# Side-chain edits in a minibinder against YhbY

The target was the ribosome assembly RNA-binding protein YhbY from Syntrophobacteraceae.

Target sequence: MREARNGRSKGPWWQEGVDLSTLAWEPRPSGELTGKQRGYLKSLAHTLDPVVHIGQEGVTAAVVSEIRKQLLHHELIKVKWLGLSGEDGPKKAQARDLARTVGAHFVQLVGHMVVLYRAPDAGALEEGRAPKIPLPSAS

Starting binder sequence: SEEELREAVRRNLEAMRRYALERVEVYREKGFSPEQAGRLVALLLELAAEMMGDEELREVAEEVRRLAREGASYDELMRRFDEAMEEAIAEVQ

This is the structural model for those sequences.
């Protein structure tokens, strides 16, 4: 006999000690940085070592979660994506999609290195947390 | 509260669904392969599955990856994705 299907068979994610910080996923629009802001971030990123590597399995849920944790901690990070190939479409478009998927601004693609930026969330700023990387004024 | 958590999860699932719709339309317009669209929506299903602890969604992600490798169209991939996301959103309510 086939097992019954129901909408609650998986147990509530909130009742099993789920880390709520891993549930907060909202992509941000790419391209909101001004050219001046992007240039500033590129200059800071120049000396960064990658903190996340995307391996042969590609962009997995685990990779996305790790990138989001690193962005929360560092705001500006570099990701090494060895499997990035033009055979799947333009490399820059793929990198921009990664940025959108992880909720970050796309800053730069150099070779297999993707530079991503995410400012502190509005809640963190309201609690008095200063950005670690203050951006130049947009005006 | 549990209600605030359910609403947050619902918002995230709805954002994932909107994001997929927007990106796949761009992929279609720019001539990207359906397989690349399939990889994107399969990833979003995996993220939703992880968020909800729902193995059925993970199985759908694997199905979508197979369909993409087998040459399924944009419409087929998006239909399967959208059906699964609508079910997931309804289950959070």
């Amino acid at each position: 006999m086939r097992e019954a299907r129901n909408g609650r068979s998986k147990g509530p994610w909130w009742q099993e000690g789920v880390d709520l910080s891993t549930l907060a996923w909202e992509p941000r629009p790419s391209g909101e940085l001004t050219g001046k802001q992007r240039g500033y971030l590129k200059s800071l990123a120049h000396t960064l070592d990658p903190v996340v590597h995307i391996g042969q399995e590609g962009v997995t849920a685990a990779v996305v979660s790790e990138i989001r944790k690193q962005l929360l901690h560092h705001e500006l990070i570099k990701v090494k994506w060895l499997g990035l190939s033009g055979e799947d479409g333009p490399k820059k478009a793929q990198a921009r999609d990664l940025a959108r998927t992880v909720g970050a601004h796309f800053v730069q693609l150099v070779g297999h290195m993707v530079v991503l930026y995410r400012a502190p969330d509005a809640g963190a700023l309201e609690e008095g947390r200063a950005p670690k990387i203050p951006l130049p004024s947009a005006s | 509260s549990e209600e605030e958590l359910r609403e947050a999860v619902r918002r995230n699932l709805e954002a994932m669904r909107r994001y997929a719709l927007e990106r796949v339309e761009v992929y279609r317009e720019k001539g990207f392969s359906p397989e690349q669209a399939g990889r994107l929506v399969a990833l979003l299903l995996e993220l939703a599955a992880e968020m909800m602890g729902d193995e059925e969604l993970r199985e759908v992600a694997e199905e979508v990856r197979r369909l993409a490798r087998e040459g399924a169209s944009y419409d087929e991939l998006m239909r399967r994705f959208d059906e699964a996301m609508e079910e997931a959103i309804a289950e959070v309510q």

All structures and outcomes were computational predictions, and none was measured in an assay.

## 1. L43I

L43, in the binder's second helix, packed against target V59, T60 and V64. Replacing it with isoleucine was predicted to be neutral, and the parent sequence was retained. I43 kept target V59 and T60 but exchanged V64 for A61, suggesting that this largely nonpolar patch accepted either isomer.

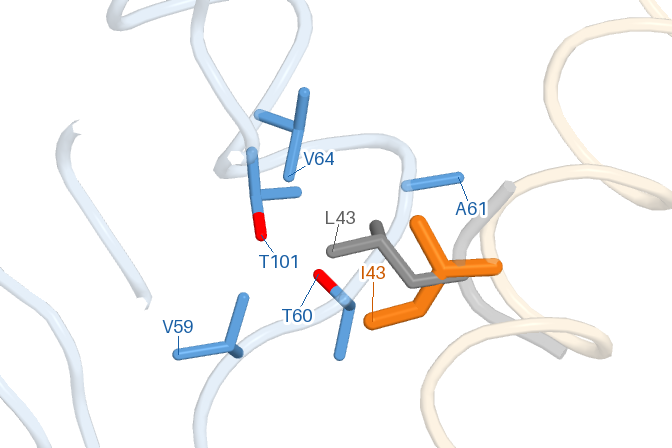
L43I near target V59, T60, A61 and V64, with the old side chain gray, the new one orange and target residues blue. Here and below, any dashes link polar atoms that lie close in one sampled model; the description keeps to bonds found in a majority of the models.

## 2. L43K + E55T

This design changed the same leucine together with binder E55, which had no steady target contact. Predicted binding was far weaker, and the edits were discarded. The complex could not be modelled confidently. Burying a charge against the target's valines was a plausible cause, although E55T may have contributed.

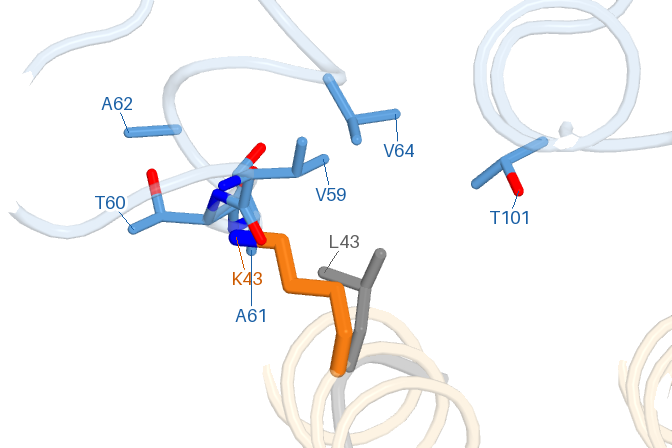
L43K, overlaid on the earlier pose, near target V59, T60 and V64.

## 3. E2Y + Y19F + G53K

In the binder's first helix, E2 lay against target W14, and Y19 against target W25 and R100; loop residue G53 made no steady contact. The combination was predicted to be beneficial and became the parent sequence. Y2 remained on target W14, F19 packed against D97 and R100, and K53 grazed G17 and D19. An aromatic partner for the tryptophan may have helped, but no edit could be credited individually.

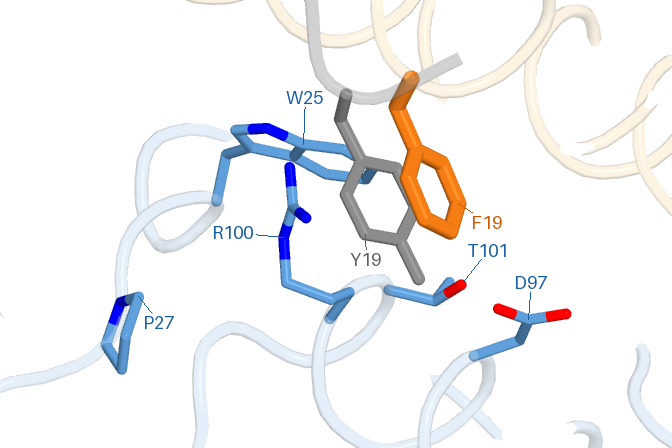
Y19F near target W25, D97 and R100.

## 4. L43I + L47I + E56Q

Binder L43 and L47 together covered target V59, T60, A61 and V64, whereas binder E56 had no steady partner in this parent sequence. The edits were predicted to be strongly deleterious and were rejected. No reliable pose emerged. Since L43I had been tolerated earlier, suspicion fell on the other edits or the combination; two β-branched residues a turn apart may have suited the helix poorly.

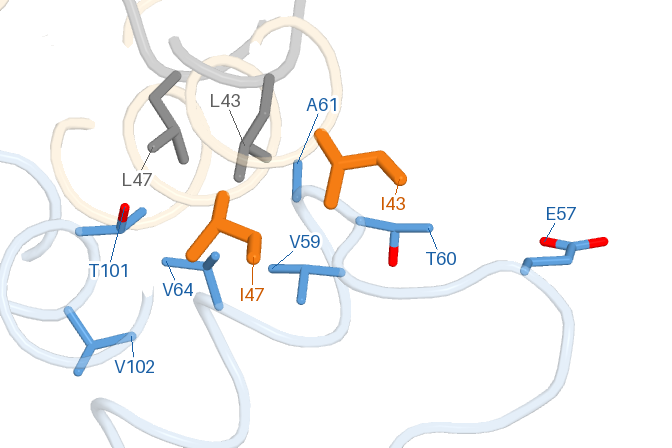
L43I + L47I, overlaid on the earlier pose, near target V59, T60, A61 and V64.

## 5. N12Q + E59R

N12, in the binder's first helix, touched target L23, while E59 in its third helix had no consistent contact. The parent sequence stood, as predicted binding was much weaker. The binder's placement became uncertain. The longer amide may have fitted poorly beside the target leucine, but the two edits were not separated.

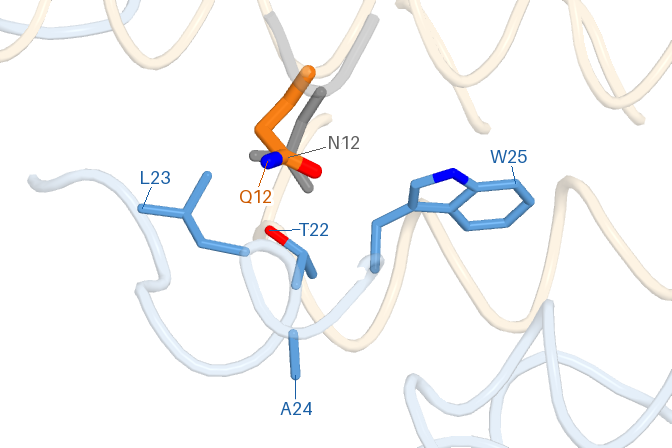
N12Q, overlaid on the earlier pose, near target L23 and W25.

## 6. R6Q + Y27R

Binder R6 rested on target W13, and binder Y27 hydrogen-bonded to target D97. This pair was predicted to be highly deleterious and was dropped. Although arginine can pair with aspartate, no confident complex formed. Either original contact may have required its particular side chain.

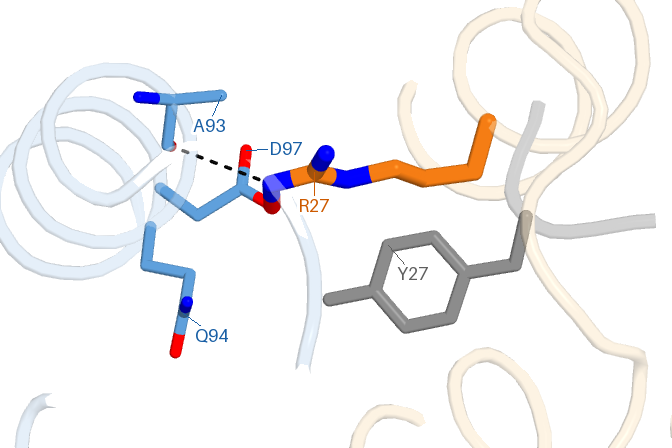
Y27R near target A93, Q94 and D97.

## 7. Y2L + F32L + E56V

Binder Y2 packed on target W14, loop residue F32 lay across target D88, G89 and P90, and binder E56 lacked a steady partner. Predicted binding became far weaker, leaving the parent sequence unchanged. Neither leucine held a stable contact, and V56 only brushed target A4. The binder shifted, and its N12 and V92 lost target L23 and W13, respectively. Flat rings probably suited these tryptophan and glycine–proline surfaces better than leucine did.

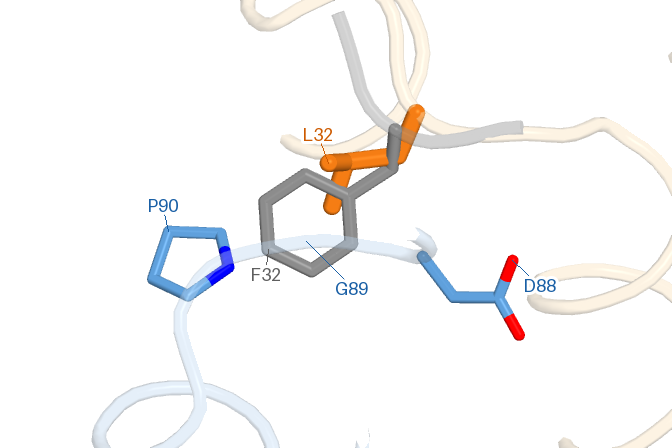
F32L near target D88, G89 and P90.

## 8. A15K + L47K + A88M

Binder A15 touched target W25, binder L47 packed against target A61 and V64, and A88 in the binder's fourth helix made no steady contact. Together the edits were predicted to be severely deleterious, and none was kept. With no dependable pose, the cause remained uncertain, though both lysines brought charge to nonpolar contacts.

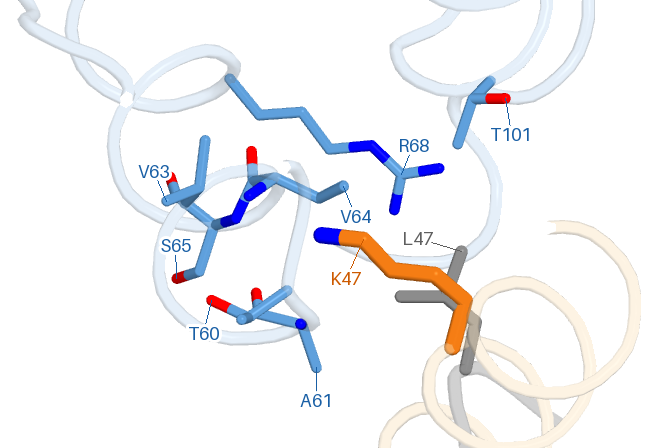
L47K, overlaid on the earlier pose, near target A61 and V64.

## 9. F19Y + R23N + E91V

Binder F19 contacted target D97 and R100, binder R23 formed a salt bridge with D97, and binder E91 skimmed target W13. The design was set aside because predicted binding was much weaker. Its docking could not be established. Tyrosine had occupied position 19 in the starting binder, so the short, neutral N23, unable to replace the salt bridge, was a likelier culprit.

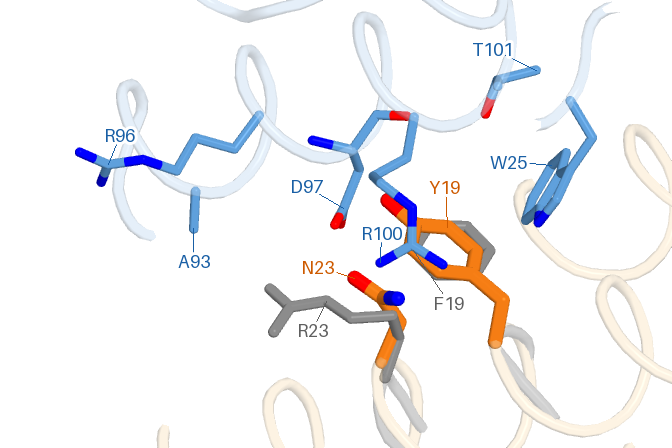
F19Y + R23N, overlaid on the earlier pose, near target D97 and R100.

## 10. N12F

Binder N12, which packed against target L23, was changed alone. Predicted binding was stronger, and this design became the parent sequence. F12 retained target L23 and added W25, probably because its ring covered both hydrophobic side chains better than a small amide could.

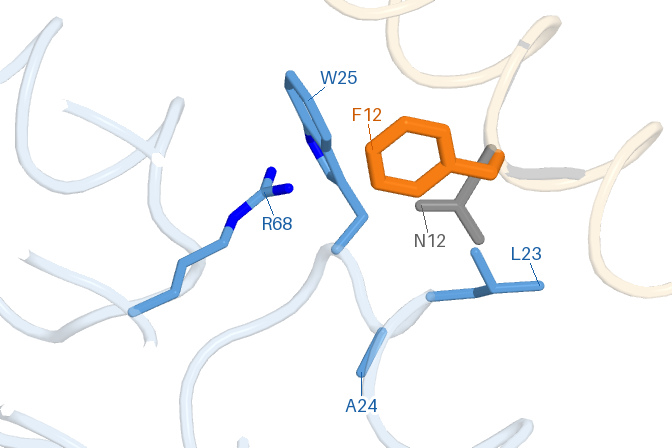
N12F near target L23 and W25, with the old binder overlaid on the new pose.

## 11. F12E

The phenylalanine spanning target L23 and W25 was next replaced with glutamate. This edit was predicted to be deleterious, so F12 stayed. E12 touched only target L23, supporting the inference that the site favored a nonpolar ring over a polar or charged group.

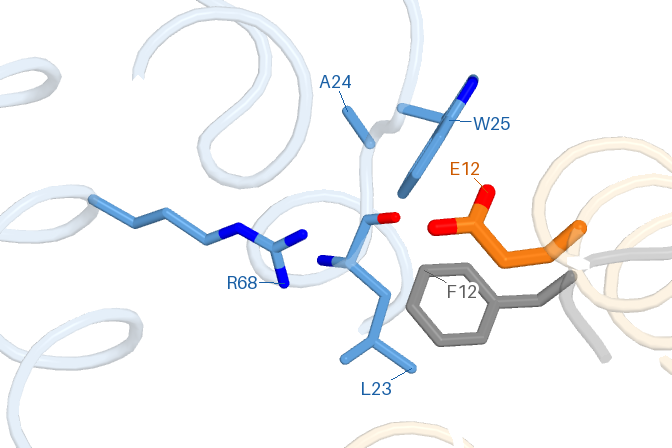
F12E near target L23 and W25.

## 12. L5Y

L5, early in the binder's first helix, nestled against target W13, W14, V18 and L20. Tyrosine gave far weaker predicted binding and was not adopted. Y5 nevertheless kept these contacts and hydrogen-bonded to the backbone of target W13, while binder Q36 gained a bond to the backbone of target D88. However, binder F19 and R23 lost their packing on target D97. The bulkier ring may have displaced the helix at its other end.

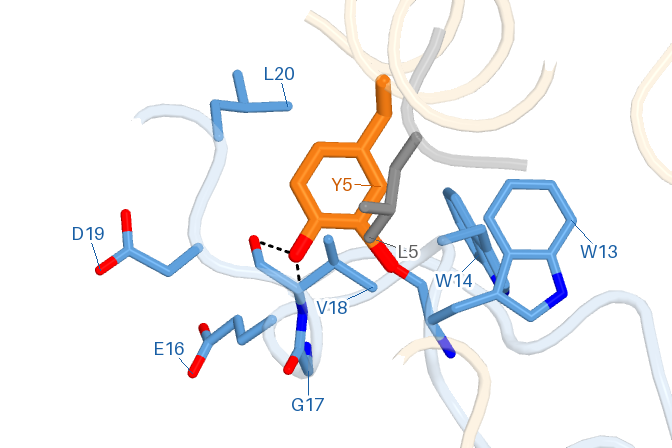
L5Y near target W13, W14, V18 and L20.

## 13. Y2E + F19H

Binder Y2 lay on target W14, and binder F19 now contacted target W25, D97 and R100. The pair was predicted to be strongly deleterious, and the parent sequence was kept. E2 had no steady contact, and H19 held target W25 and R100 but not D97. Binder E22 lost its salt bridge to target R100, and binder V92 left target W13. Either more polar replacement could have been responsible.

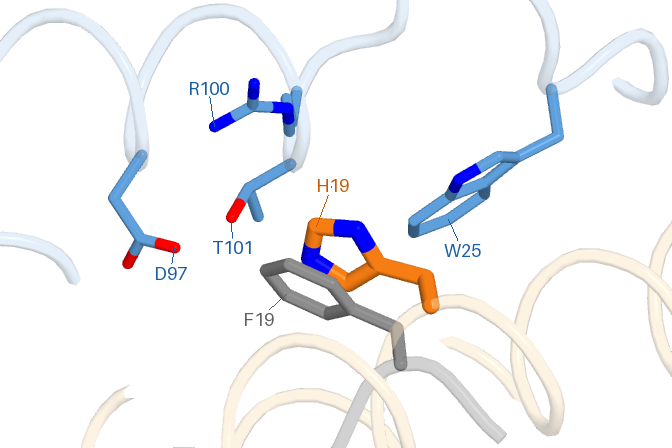
F19H near target W25, D97 and R100.

## 14. F19H

Here only binder F19, the ring against target W25, D97 and R100, was edited. Predicted binding was again far weaker, and the edit was rejected. H19 touched target P27 and R100, losing W25 and D97, and the salt bridge from binder E22 to target R100 again disappeared. Histidine was therefore unfavorable even with Y2 intact, perhaps being too small and polar to fill the site.

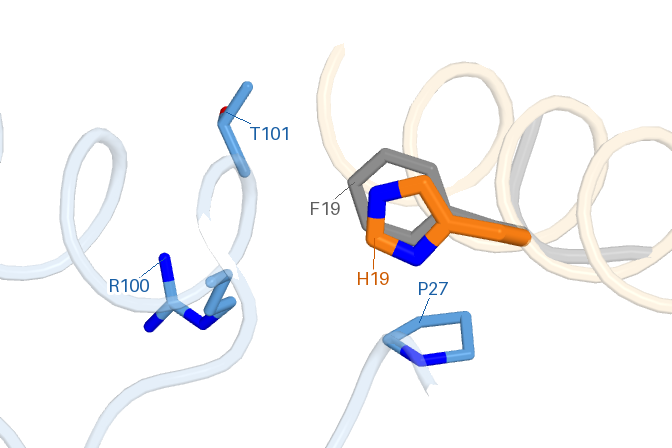
F19H near target P27 and R100, with the old binder overlaid on the new pose.

## 15. E4D + R6L + E91D

Binder E4 and E91 grazed target L20 and R5, respectively, while binder R6 packed on target W14. The edits were predicted to be highly deleterious and were not carried forward. D4 lost its contact, L6 stayed on target W14, and D91 gained a salt bridge to target R5 and a backbone hydrogen bond to target K10. Despite further gains elsewhere, binder L5 and V9 lost target W13, and binder F19 lost target D97. The new polar contacts apparently could not compensate for that packing.

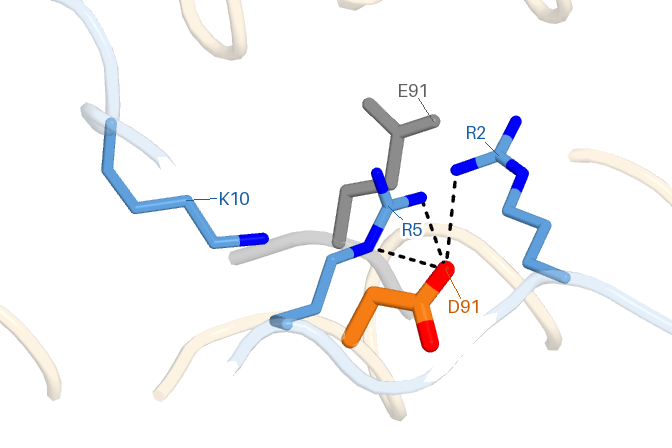
E91D near target R5 and K10.

## 16. Q36P + E59R

Q36, near the start of the binder's second helix, lightly touched target Q94; binder E59 had no steady contact. The pair was predicted to be beneficial and was carried forward. P36 packed against target Q94, while R59 had no steady partner. Binder Y27, L40 and L44 gained packing on target A93, D97 and W25, respectively. Proline is often tolerated in a helix's first turn and may have settled this one against the target, although its effect was not isolated. The result also made E59R a less likely sole cause of the outcome in design 5.

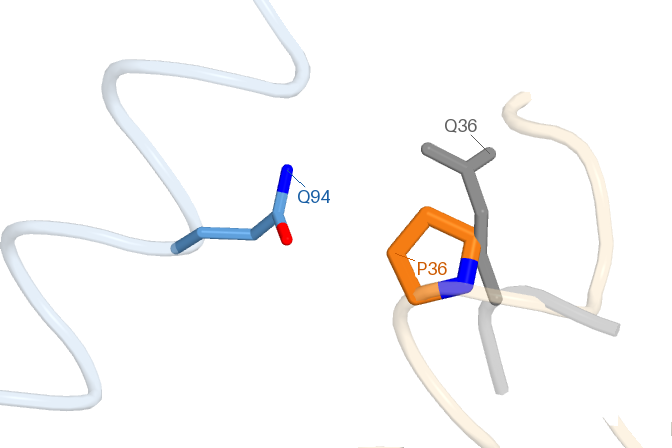
Q36P near target Q94.

## The final design and the target's preferences

Design 16 was the best overall, carrying E2Y + N12F + Y19F + Q36P + G53K + E59R. Its complex was confidently modelled, and predicted binding was far stronger than at the start.

Final binder sequence: SYEELREAVRRFLEAMRRFALERVEVYREKGFSPEPAGRLVALLLELAAEMMKDEELRRVAEEVRRLAREGASYDELMRRFDEAMEEAIAEVQ

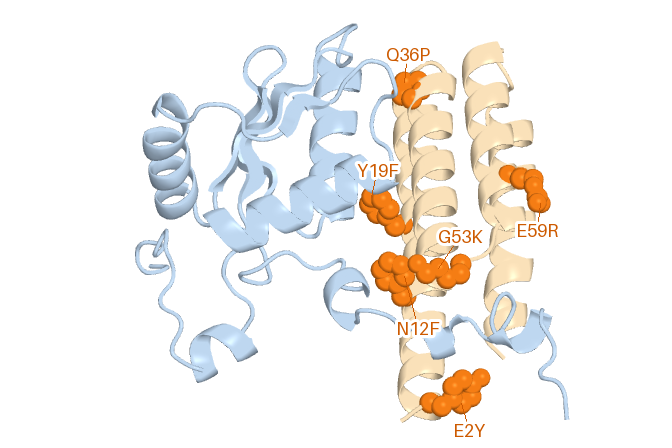
The final complex, with the target pale blue, the binder pale orange and side chains differing from the start as orange spheres.

The predictions favored hydrophobic cover for the target's tryptophans: binder Y2, L5, V9, M52 and V92 around W13 and W14, and phenylalanines at binder positions 12 and 19 against W25. Target D97 was met by a salt bridge from binder R23 and a hydrogen bond from Y27. Aliphatic residues at binder positions 43 and 47 suited the patch from target V59 to V64, while binder F32 and P36 covered target G89, P90 and Q94.

Single edits argued against tyrosine at binder position 5, glutamate at 12 and histidine at 19. Combined edits suggested, less firmly, avoiding lysine at 15, 43 or 47 and the removal of Y2, R23, Y27 or F32. Added polar bonds were not favored when packing on target W13 or D97 was lost.